Shaping a nanobody against a DUF6922 protein

The target is a DUF6922 domain-containing protein from the Microgenomates group. Its site is a mostly helical surface, with a short loop and a mix of hydrophobic and polar side chains. All structures here, and every verdict on binding, come from computation and have not been checked by experiment.

Target sequence: MPAQLPAFMQSCLWSYDISKIDPQKDQYLIITQALSFGTQEQINWVVSHYSPDEIQKVVSHPQRGMWQRGALSKWLNNFGIMLDPLEYESAIRDLNPRLKLATAYLQRRGIL

Starting nanobody: EVQLVESGGGLVQAGGSLRLSCVASGITLNSGKMAWYRQPPGNERDWVATILVRFGVYADSVKGRFTVSRDNAKNTLYLQMNSLEPEDTATYYCWDYKSDIWGQGTLVTVSS

This is the structural model for those sequences.
């Protein structure tokens, strides 16, 4: 594990200064951003530098509002993981989160 | 005893195809992460491709021409190599992340 992220990782971590990111301590953030928004090169780097268990932990417990739907679905399928619908929808980056969360809540409750 | 055995190498003309196999014994391929490397004559070992469960990642030099896959029933990792170029001439090795074990290698020679 290098002490610092390579420069090409900056574009999927647009809100951060990657010179201040610790590749080991901040792995959850790095894996999330690369798998959700990264280029193929950025995804290659993550797949090459983190263990299968480290990557699977992130995908299994996706951070609220941090994921693109297509990306999260692809990686869940890769690992054969089924999430509770409320957890899945809560992880998706969305401009109207109240409607999305309400819909997922109602589906989990069996009302819809 | 854990072993990885590569096969399928040989002499092929430029533009041709080969499929390499890496058969594991003494271990079930369930780590989720394995890779192919190659060592050109007189050079260091270079990364070629990694498979994470079902997702393949590739070096730029082989992207679009090589495909990594696995067959869990046969405990085998594959590398399909198409549109081979003389620069692909190397000894190809498989590697398992979990065991950190390398195969013995299989030689691929691409003639012009």
């Amino acid at each position: 594990m290098p002490a610092q992220l390579p420069a090409f990782m900056q574009s999927c971590l647009w809100s951060y200064d990657i010179s201040k990111i610790d590749p080991q301590k901040d792995q959850y953030l790095i894996i999330t951003q690369a798998l959700s928004f990264g280029t193929q090169e950025q995804i290659n780097w993550v797949v090459s530098h983190y263990s299968p268990d480290e990557i699977q932990k992130v995908v299994s417990h996706p951070q609220r509002g941090m994921w693109q739907r297509g990306a999260l679905s692809k990686w869940l399928n890769n690992f054969g993981i089924m999430l509770d619908p409320l957890e899945y929808e809560s992880a998706i980056r969305d401009l109207n989160p109240r409607l999305k969360l309400a819909t997922a809540y109602l589906q989990r409750r069996g009302i819809l | 005893e854990v072993q990885l055995v590569e096969s399928g190498g040989g002499l092929v003309q430029a533009g041709g195809s080969l499929r390499l196999s890496c058969v594991a014994s003494g271990i079930t391929l369930n780590s989720g992460k394995m890779a192919w490397y190659r060592q050109p004559p007189g050079n260091e070992r270079d990364w070629v491709a990694t498979i994470l469960v079902r997702f393949g990642v590739y070096a730029d030099s082989v992207k679009g021409r090589f495909t990594v896959s696995r067959d869990n029933a046969k405990n085998t990792l594959y590398l399909q190599m198409n549109s081979l170029e003389p620069e692909d001439t190397a000894t190809y090795y498989c590697w398992d992340y979990k065991s950190d074990i390398w195969g013995q290698g299989t030689l691929v020679t691409v003639s012009s």

Residues are numbered sequentially along each chain, not by an antibody scheme. The nanobody meets the site mainly through its second binding loop, CDR2, with support from CDR1 and CDR3. Each trial changes the nanobody and is compared with the baseline, the best design so far.

Q: What happens with leucine in place of Val57 and arginine in place of Tyr58? In CDR2, Val57 rests on target Asn44 and Val47, and the Tyr58 backbone hydrogen-bonds to that asparagine.

A: Predicted affinity decreases sharply, and the starting design remains the baseline. The variant cannot be placed reliably on the target, and neither change can be blamed alone.

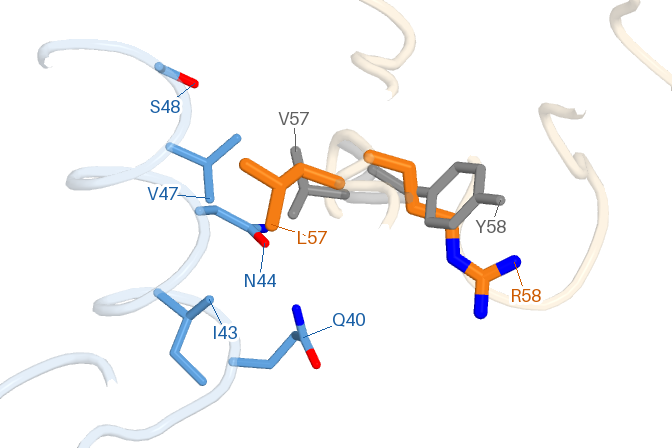
Leucine and arginine in place of Val57 and Tyr58 are overlaid on the baseline pose near target Asn44 and Val47, with old side chains gray, new ones orange and target residues blue. Here and below, any dashes link polar atoms that lie close in one sampled model; only those that persist from model to model count as bonds in the text.

Q: What about aspartate in place of Leu52? This CDR2 leucine sits among target Val47, Pro52, Ile55 and Phe79, and its backbone bonds to target Asn78.

A: The variant ranks far lower, with no dependable pose. Burying a charge in this hydrophobic patch probably costs too much.

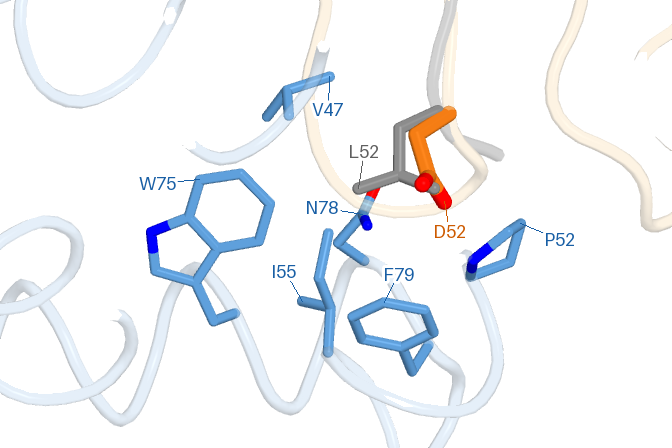
Aspartate in place of Leu52 is overlaid on the baseline pose near target Val47, Pro52 and Phe79.

Q: How does alanine in place of Leu52 fare together with aspartate in place of Thr50? The leucine fills the hydrophobic patch, while Thr50, also in CDR2, only grazes target Val47.

A: The predicted effect is strongly negative, and the binding mode is uncertain. Alanine may leave a cavity, and aspartate may bring charge too near the patch.

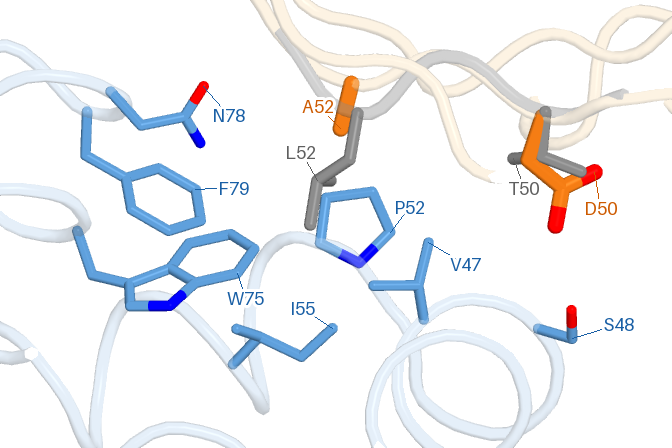
Alanine and aspartate in place of Leu52 and Thr50 are overlaid on the baseline pose near target Val47, Ser48 and Phe79.

Q: Val53 in CDR2 leans on target Asn78 and Phe79. What does glycine do in its place?

A: This is expected to be a weaker binder. No clear pose emerges, but glycine presumably gives up that packing and loosens the loop.

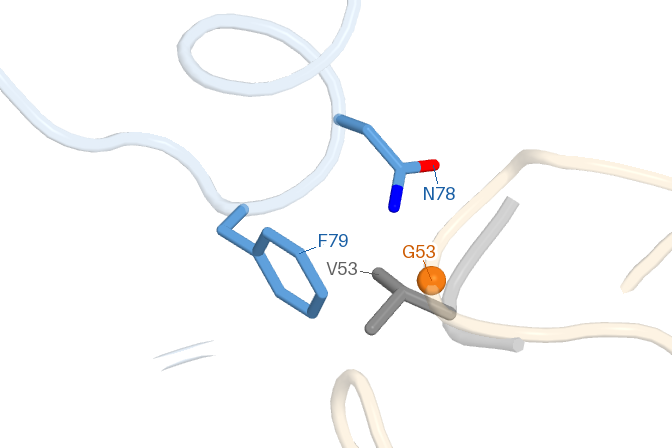
Glycine in place of Val53 appears beside target Asn78 and Phe79.

Q: And threonine in place of Val53, with asparagine in place of Tyr58? The valine touches target Asn78 and Phe79, and the tyrosine's backbone bonds to target Asn44.

A: The pair ranks much lower, and its contacts are unresolved. Threonine's hydroxyl may suit the hydrophobic surface poorly, or the tyrosine ring may be needed to support the loop.

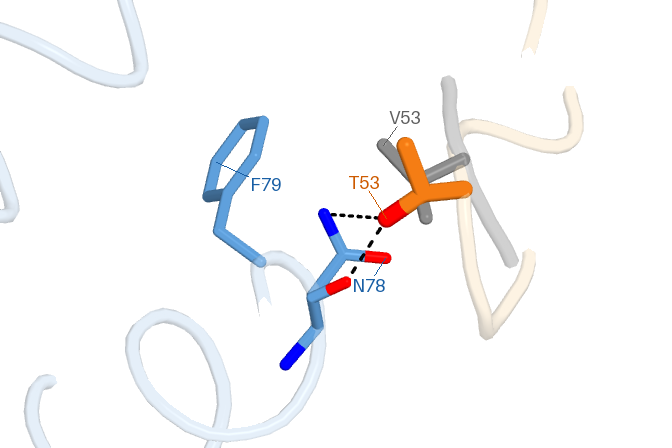
Threonine in place of Val53 appears beside target Asn78 and Phe79.

Q: Tyr97 in CDR3 lies against target Ser51 and Pro52. What if glutamine takes its place?

A: Predicted affinity decreases, without a trustworthy pose. Aromatic rings stack well on proline, which flexible glutamine probably cannot match.

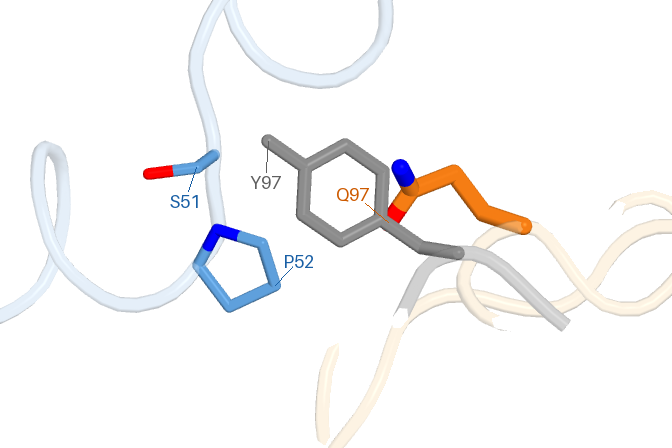
Glutamine in place of Tyr97 is shown with target Ser51 and Pro52.

Q: What does uncharged asparagine do in place of Leu52, amid target Val47, Pro52, Ile55 and Phe79?

A: It is expected to make a far weaker binder, and it finds no settled position. Since aspartate fares similarly, polarity itself seems to be the trouble, with or without charge.

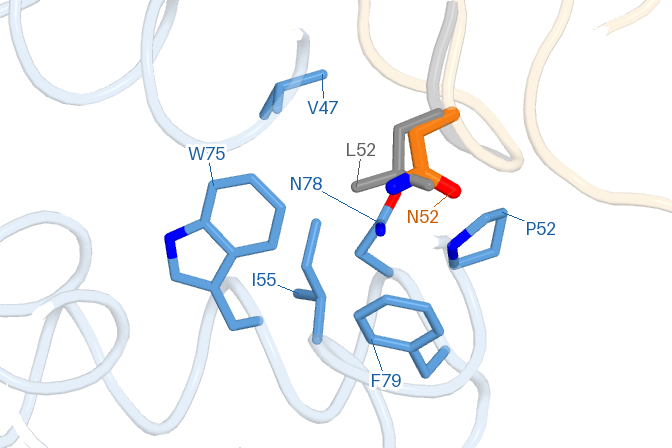
Asparagine in place of Leu52 is overlaid on the baseline pose near target Val47, Ile55 and Phe79.

Q: Gly32 in CDR1 just brushes target Pro52. What follows from arginine in its place?

A: The predicted effect is large and negative. No reliable contacts are available to explain it, though a long, charged side chain may fit badly here.

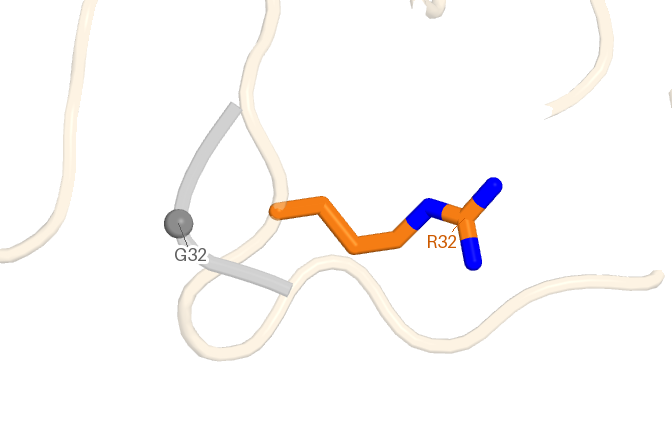
Arginine in place of Gly32 is shown, with no target residue near enough to draw.

Q: What about valine in place of Leu52 and alanine in place of Val57? Both old residues touch target Val47, the first within the hydrophobic patch and the second beside target Asn44.

A: The design ranks lower, and its placement is uncertain. Both side chains stay nonpolar but shrink, so either may fall short of the surface.

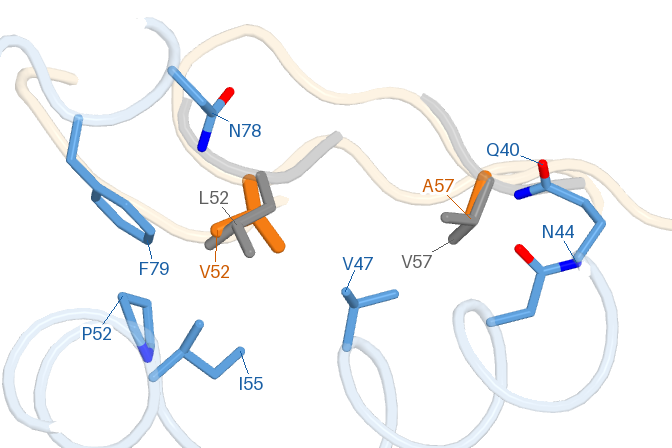
Valine and alanine in place of Leu52 and Val57 appear with target Asn44, Val47 and Phe79.

Q: How does lysine fare in place of Val57, which contacts target Asn44 and Val47?

A: Predicted affinity decreases greatly, and no convincing complex forms in the model. A charge next to the target's valine is a likely cause.

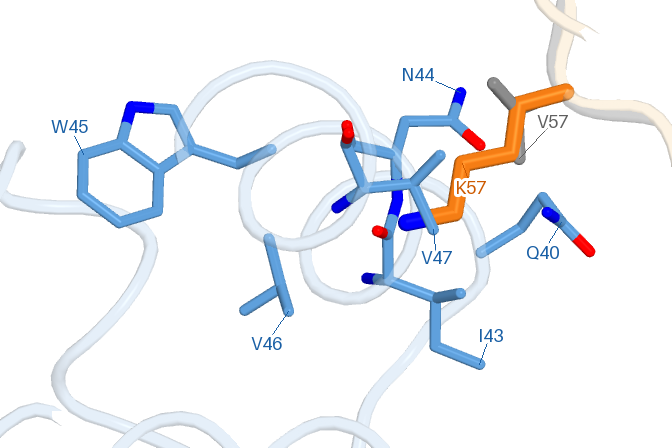
Lysine in place of Val57 is overlaid on the baseline pose near target Ile43, Asn44 and Val47.

Q: What comes of aspartate in place of Lys33 with arginine in place of Tyr58? Lys33 in CDR1 hydrogen-bonds to the backbone of target Val47, Ser48 and Tyr50 and touches target Val47 and Pro52. The Tyr58 backbone bonds to target Asn44.

A: This variant ranks far lower and has no well-defined pose. Aspartate cannot donate hydrogen bonds to backbone carbonyls as lysine does, which may explain the loss, but the arginine could also contribute.

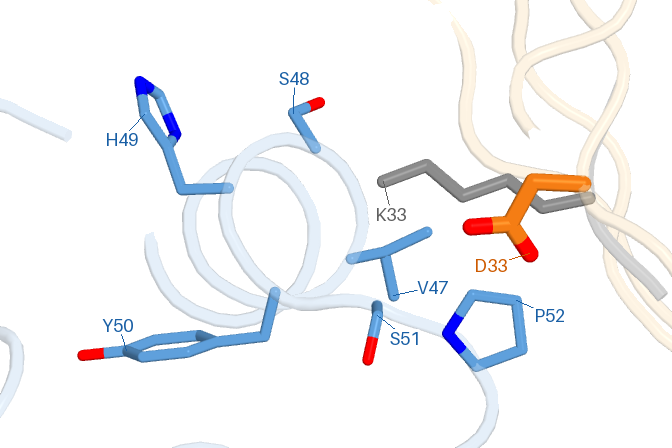
Aspartate in place of Lys33 is overlaid on the baseline pose near target Val47, Ser48 and Tyr50.

Q: Arg54 in CDR2 bonds to the backbone of target Asn77 and Asn78, and also meets the latter through packing and its own backbone. What does lysine do in its place?

A: Predicted affinity increases, and Lys54 joins the baseline. It keeps those contacts except the bond to the backbone of target Asn78, so the contacts do not explain the gain.

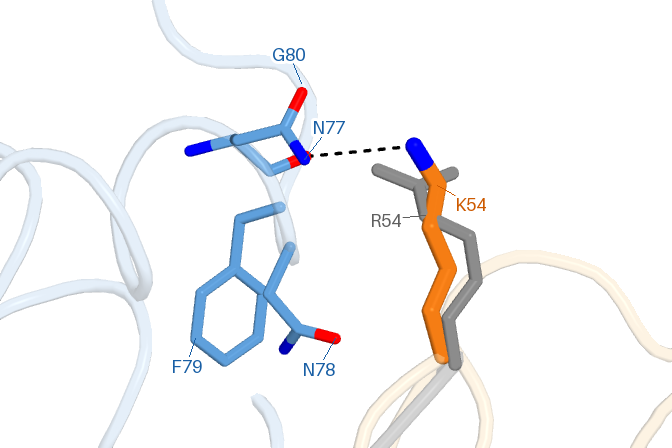
Lysine in place of Arg54 appears beside target Asn77 and Asn78.

Q: What happens with asparagine in place of both Lys33 and Lys54? In this baseline, Lys33 bonds to the target backbone at Val47 and Tyr50, and Lys54 does so at Asn77.

A: The predicted effect is negative, so both lysines stay. Asn33 keeps the bond to target Val47 but loses target Tyr50, and Asn54 hardly reaches target Asn78. The nanobody shifts: among other rearrangements, its Trp47 gains a bond to target Asn44, while its Leu52 and Val53 lose their hold on target Asn78. The shorter, neutral side chains probably anchor it less well, though their effects cannot be separated.

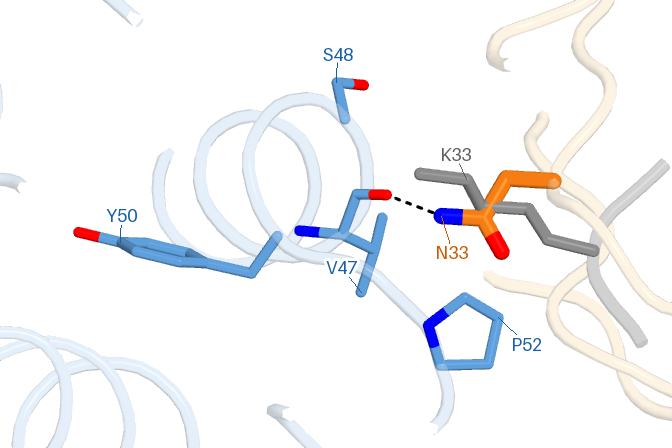
Asparagine in place of Lys33 is shown with target Val47, Tyr50 and Pro52.

Q: Phe55 in CDR2 touches target Ile43, Lys74 and Trp75, and its backbone bonds to target Asn78. What about methionine in its place?

A: This is expected to be a stronger binder, and Met55 is carried forward. It trades packing against target Ile43 for packing against target Asn78 and keeps the rest. A flexible chain may follow this surface better than a rigid ring.

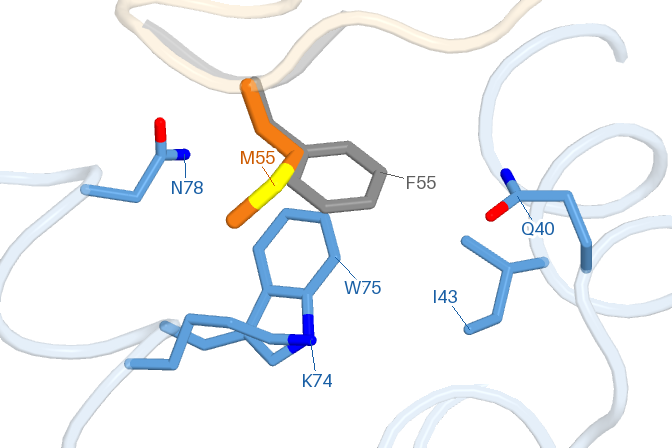
Methionine in place of Phe55 appears with target Ile43, Lys74, Trp75 and Asn78.

Q: Leu52 now touches target Trp75 as well as Val47, Pro52, Ile55 and Phe79. How does glutamate fare in its place?

A: It ranks much lower, with no credible pose. As with aspartate and asparagine, the likely cost is a polar group stripped of water among hydrophobic neighbours.

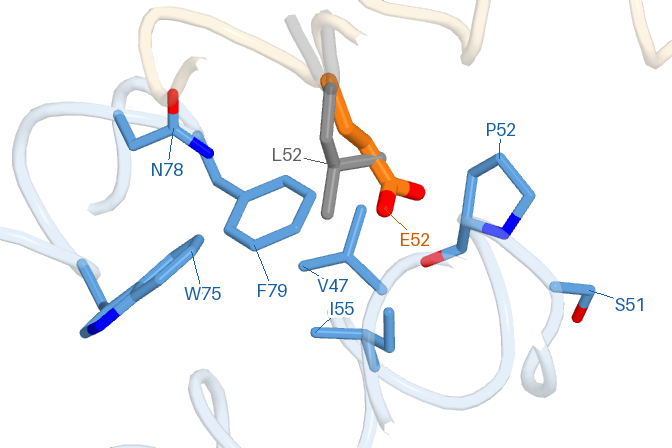
Glutamate in place of Leu52 is overlaid on the baseline pose near target Val47, Trp75 and Phe79.

Q: What follows from leucine in place of Gly32 and phenylalanine in place of Val57? The glycine skims target Pro52, and the valine now rests only on target Val47.

A: Predicted affinity increases greatly, and both changes enter the baseline. Leu32 settles against target Pro52, while Phe57 spans target Ile43, Val47 and Trp75. Meanwhile Lys33 stops packing against target Val47, and Leu52 against target Ile55. Burying more hydrophobic surface probably outweighs those losses, but neither change can be credited alone.

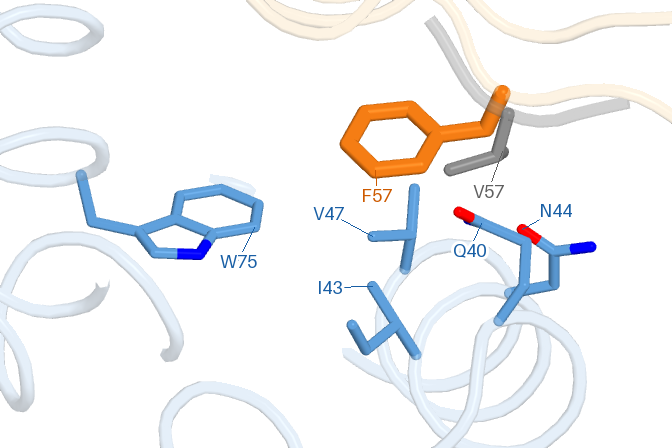
Phenylalanine in place of Val57 is shown with target Ile43, Val47 and Trp75.

Q: Asn30 in CDR1 has no lasting contact with the target. What does aspartate do in its place?

A: Predicted affinity is essentially unchanged, and the baseline keeps Asn30. Aspartate makes no consistent contact either, which is probably why its charge matters little.

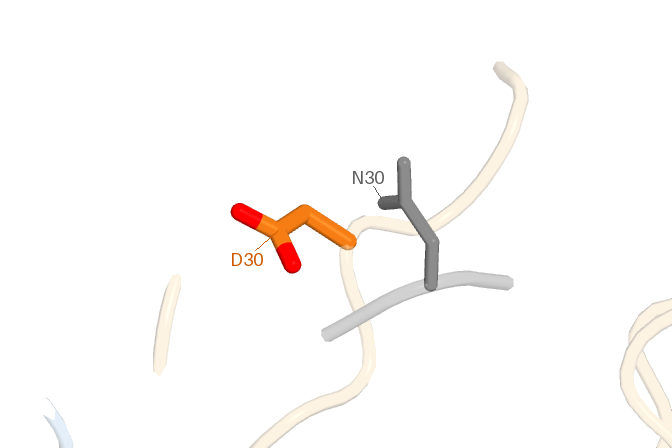
Aspartate in place of Asn30 is shown, with no target residue in drawing range.

Q: What about leucine in place of Lys54 and phenylalanine in place of Met55? The lysine bonds to the backbone of target Asn77, and the methionine lies on target Lys74, Trp75 and Asn78.

A: The predicted effect is strongly negative, and the baseline stands. Leu54 packs against target Asn78 but loses the bond to target Asn77, while Phe55 touches the same residues as methionine. The lost bond is a plausible cause, though the ring, which ranks below methionine in an earlier trial, may share the blame.

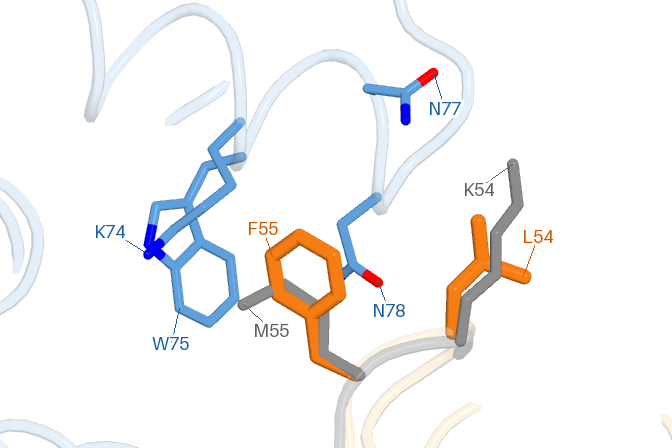
Leucine and phenylalanine in place of Lys54 and Met55 appear with target Lys74, Trp75, Asn77 and Asn78.

Q: Met34 in CDR1 makes no regular contact with the target. What happens with leucine in its place?

A: The variant ranks about the same, and Met34 stays. Leucine also remains off the interface and is probably similar enough to leave the loop undisturbed.

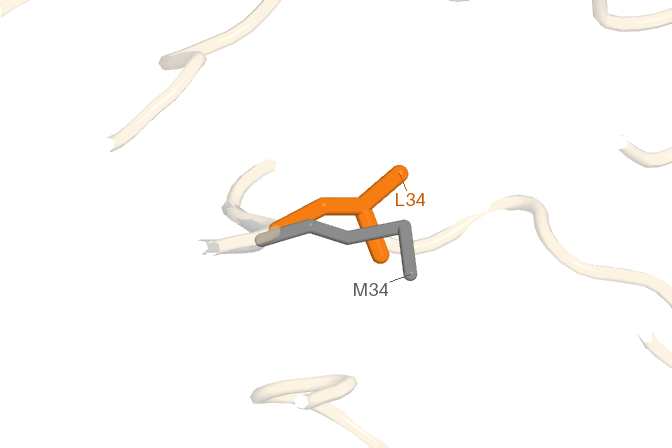
Leucine in place of Met34 is shown, with no target residue close enough to include.

The best design carries leucine in place of Gly32, lysine in place of Arg54, methionine in place of Phe55 and phenylalanine in place of Val57. It is expected to be a far stronger binder than the starting nanobody, and its interface is modelled with confidence.

Final nanobody: EVQLVESGGGLVQAGGSLRLSCVASGITLNSLKMAWYRQPPGNERDWVATILVKMGFYADSVKGRFTVSRDNAKNTLYLQMNSLEPEDTATYYCWDYKSDIWGQGTLVTVSS

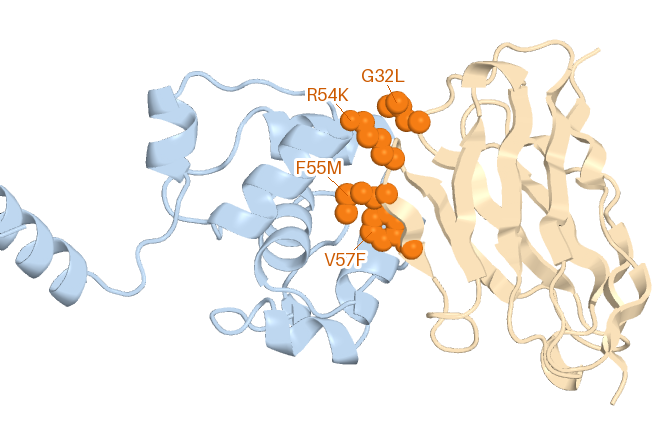
The whole final complex shows the target in pale blue and the nanobody in pale orange, with side chains that differ from the start as orange spheres.

Against this target, the predictions favor a hydrophobic centre in CDR2. That means leucine at binder position 52 against target Val47, Pro52, Trp75 and Phe79, valine at 53 beside target Asn78 and Phe79, and methionine over phenylalanine at 55 along target Lys74 and Trp75. Leucine at 32 and phenylalanine at 57 are favored as a pair, covering target Pro52 on one side and target Ile43, Val47 and Trp75 on the other. The binder's Tyr97 adds a ring against target Ser51 and Pro52.

Around this centre, the predictions favor lysines at binder positions 33 and 54 that reach the target's backbone, in a pose where the CDR2 backbone bonds to target Asn44 and Asn78. They disfavor polar or charged side chains at 52, lysine at 57, arginine at 32, glycine at 53, glutamine at 97, and combinations that shrink the centre or remove those lysines. Tyr58 is safest kept, although it is only ever changed alongside another residue.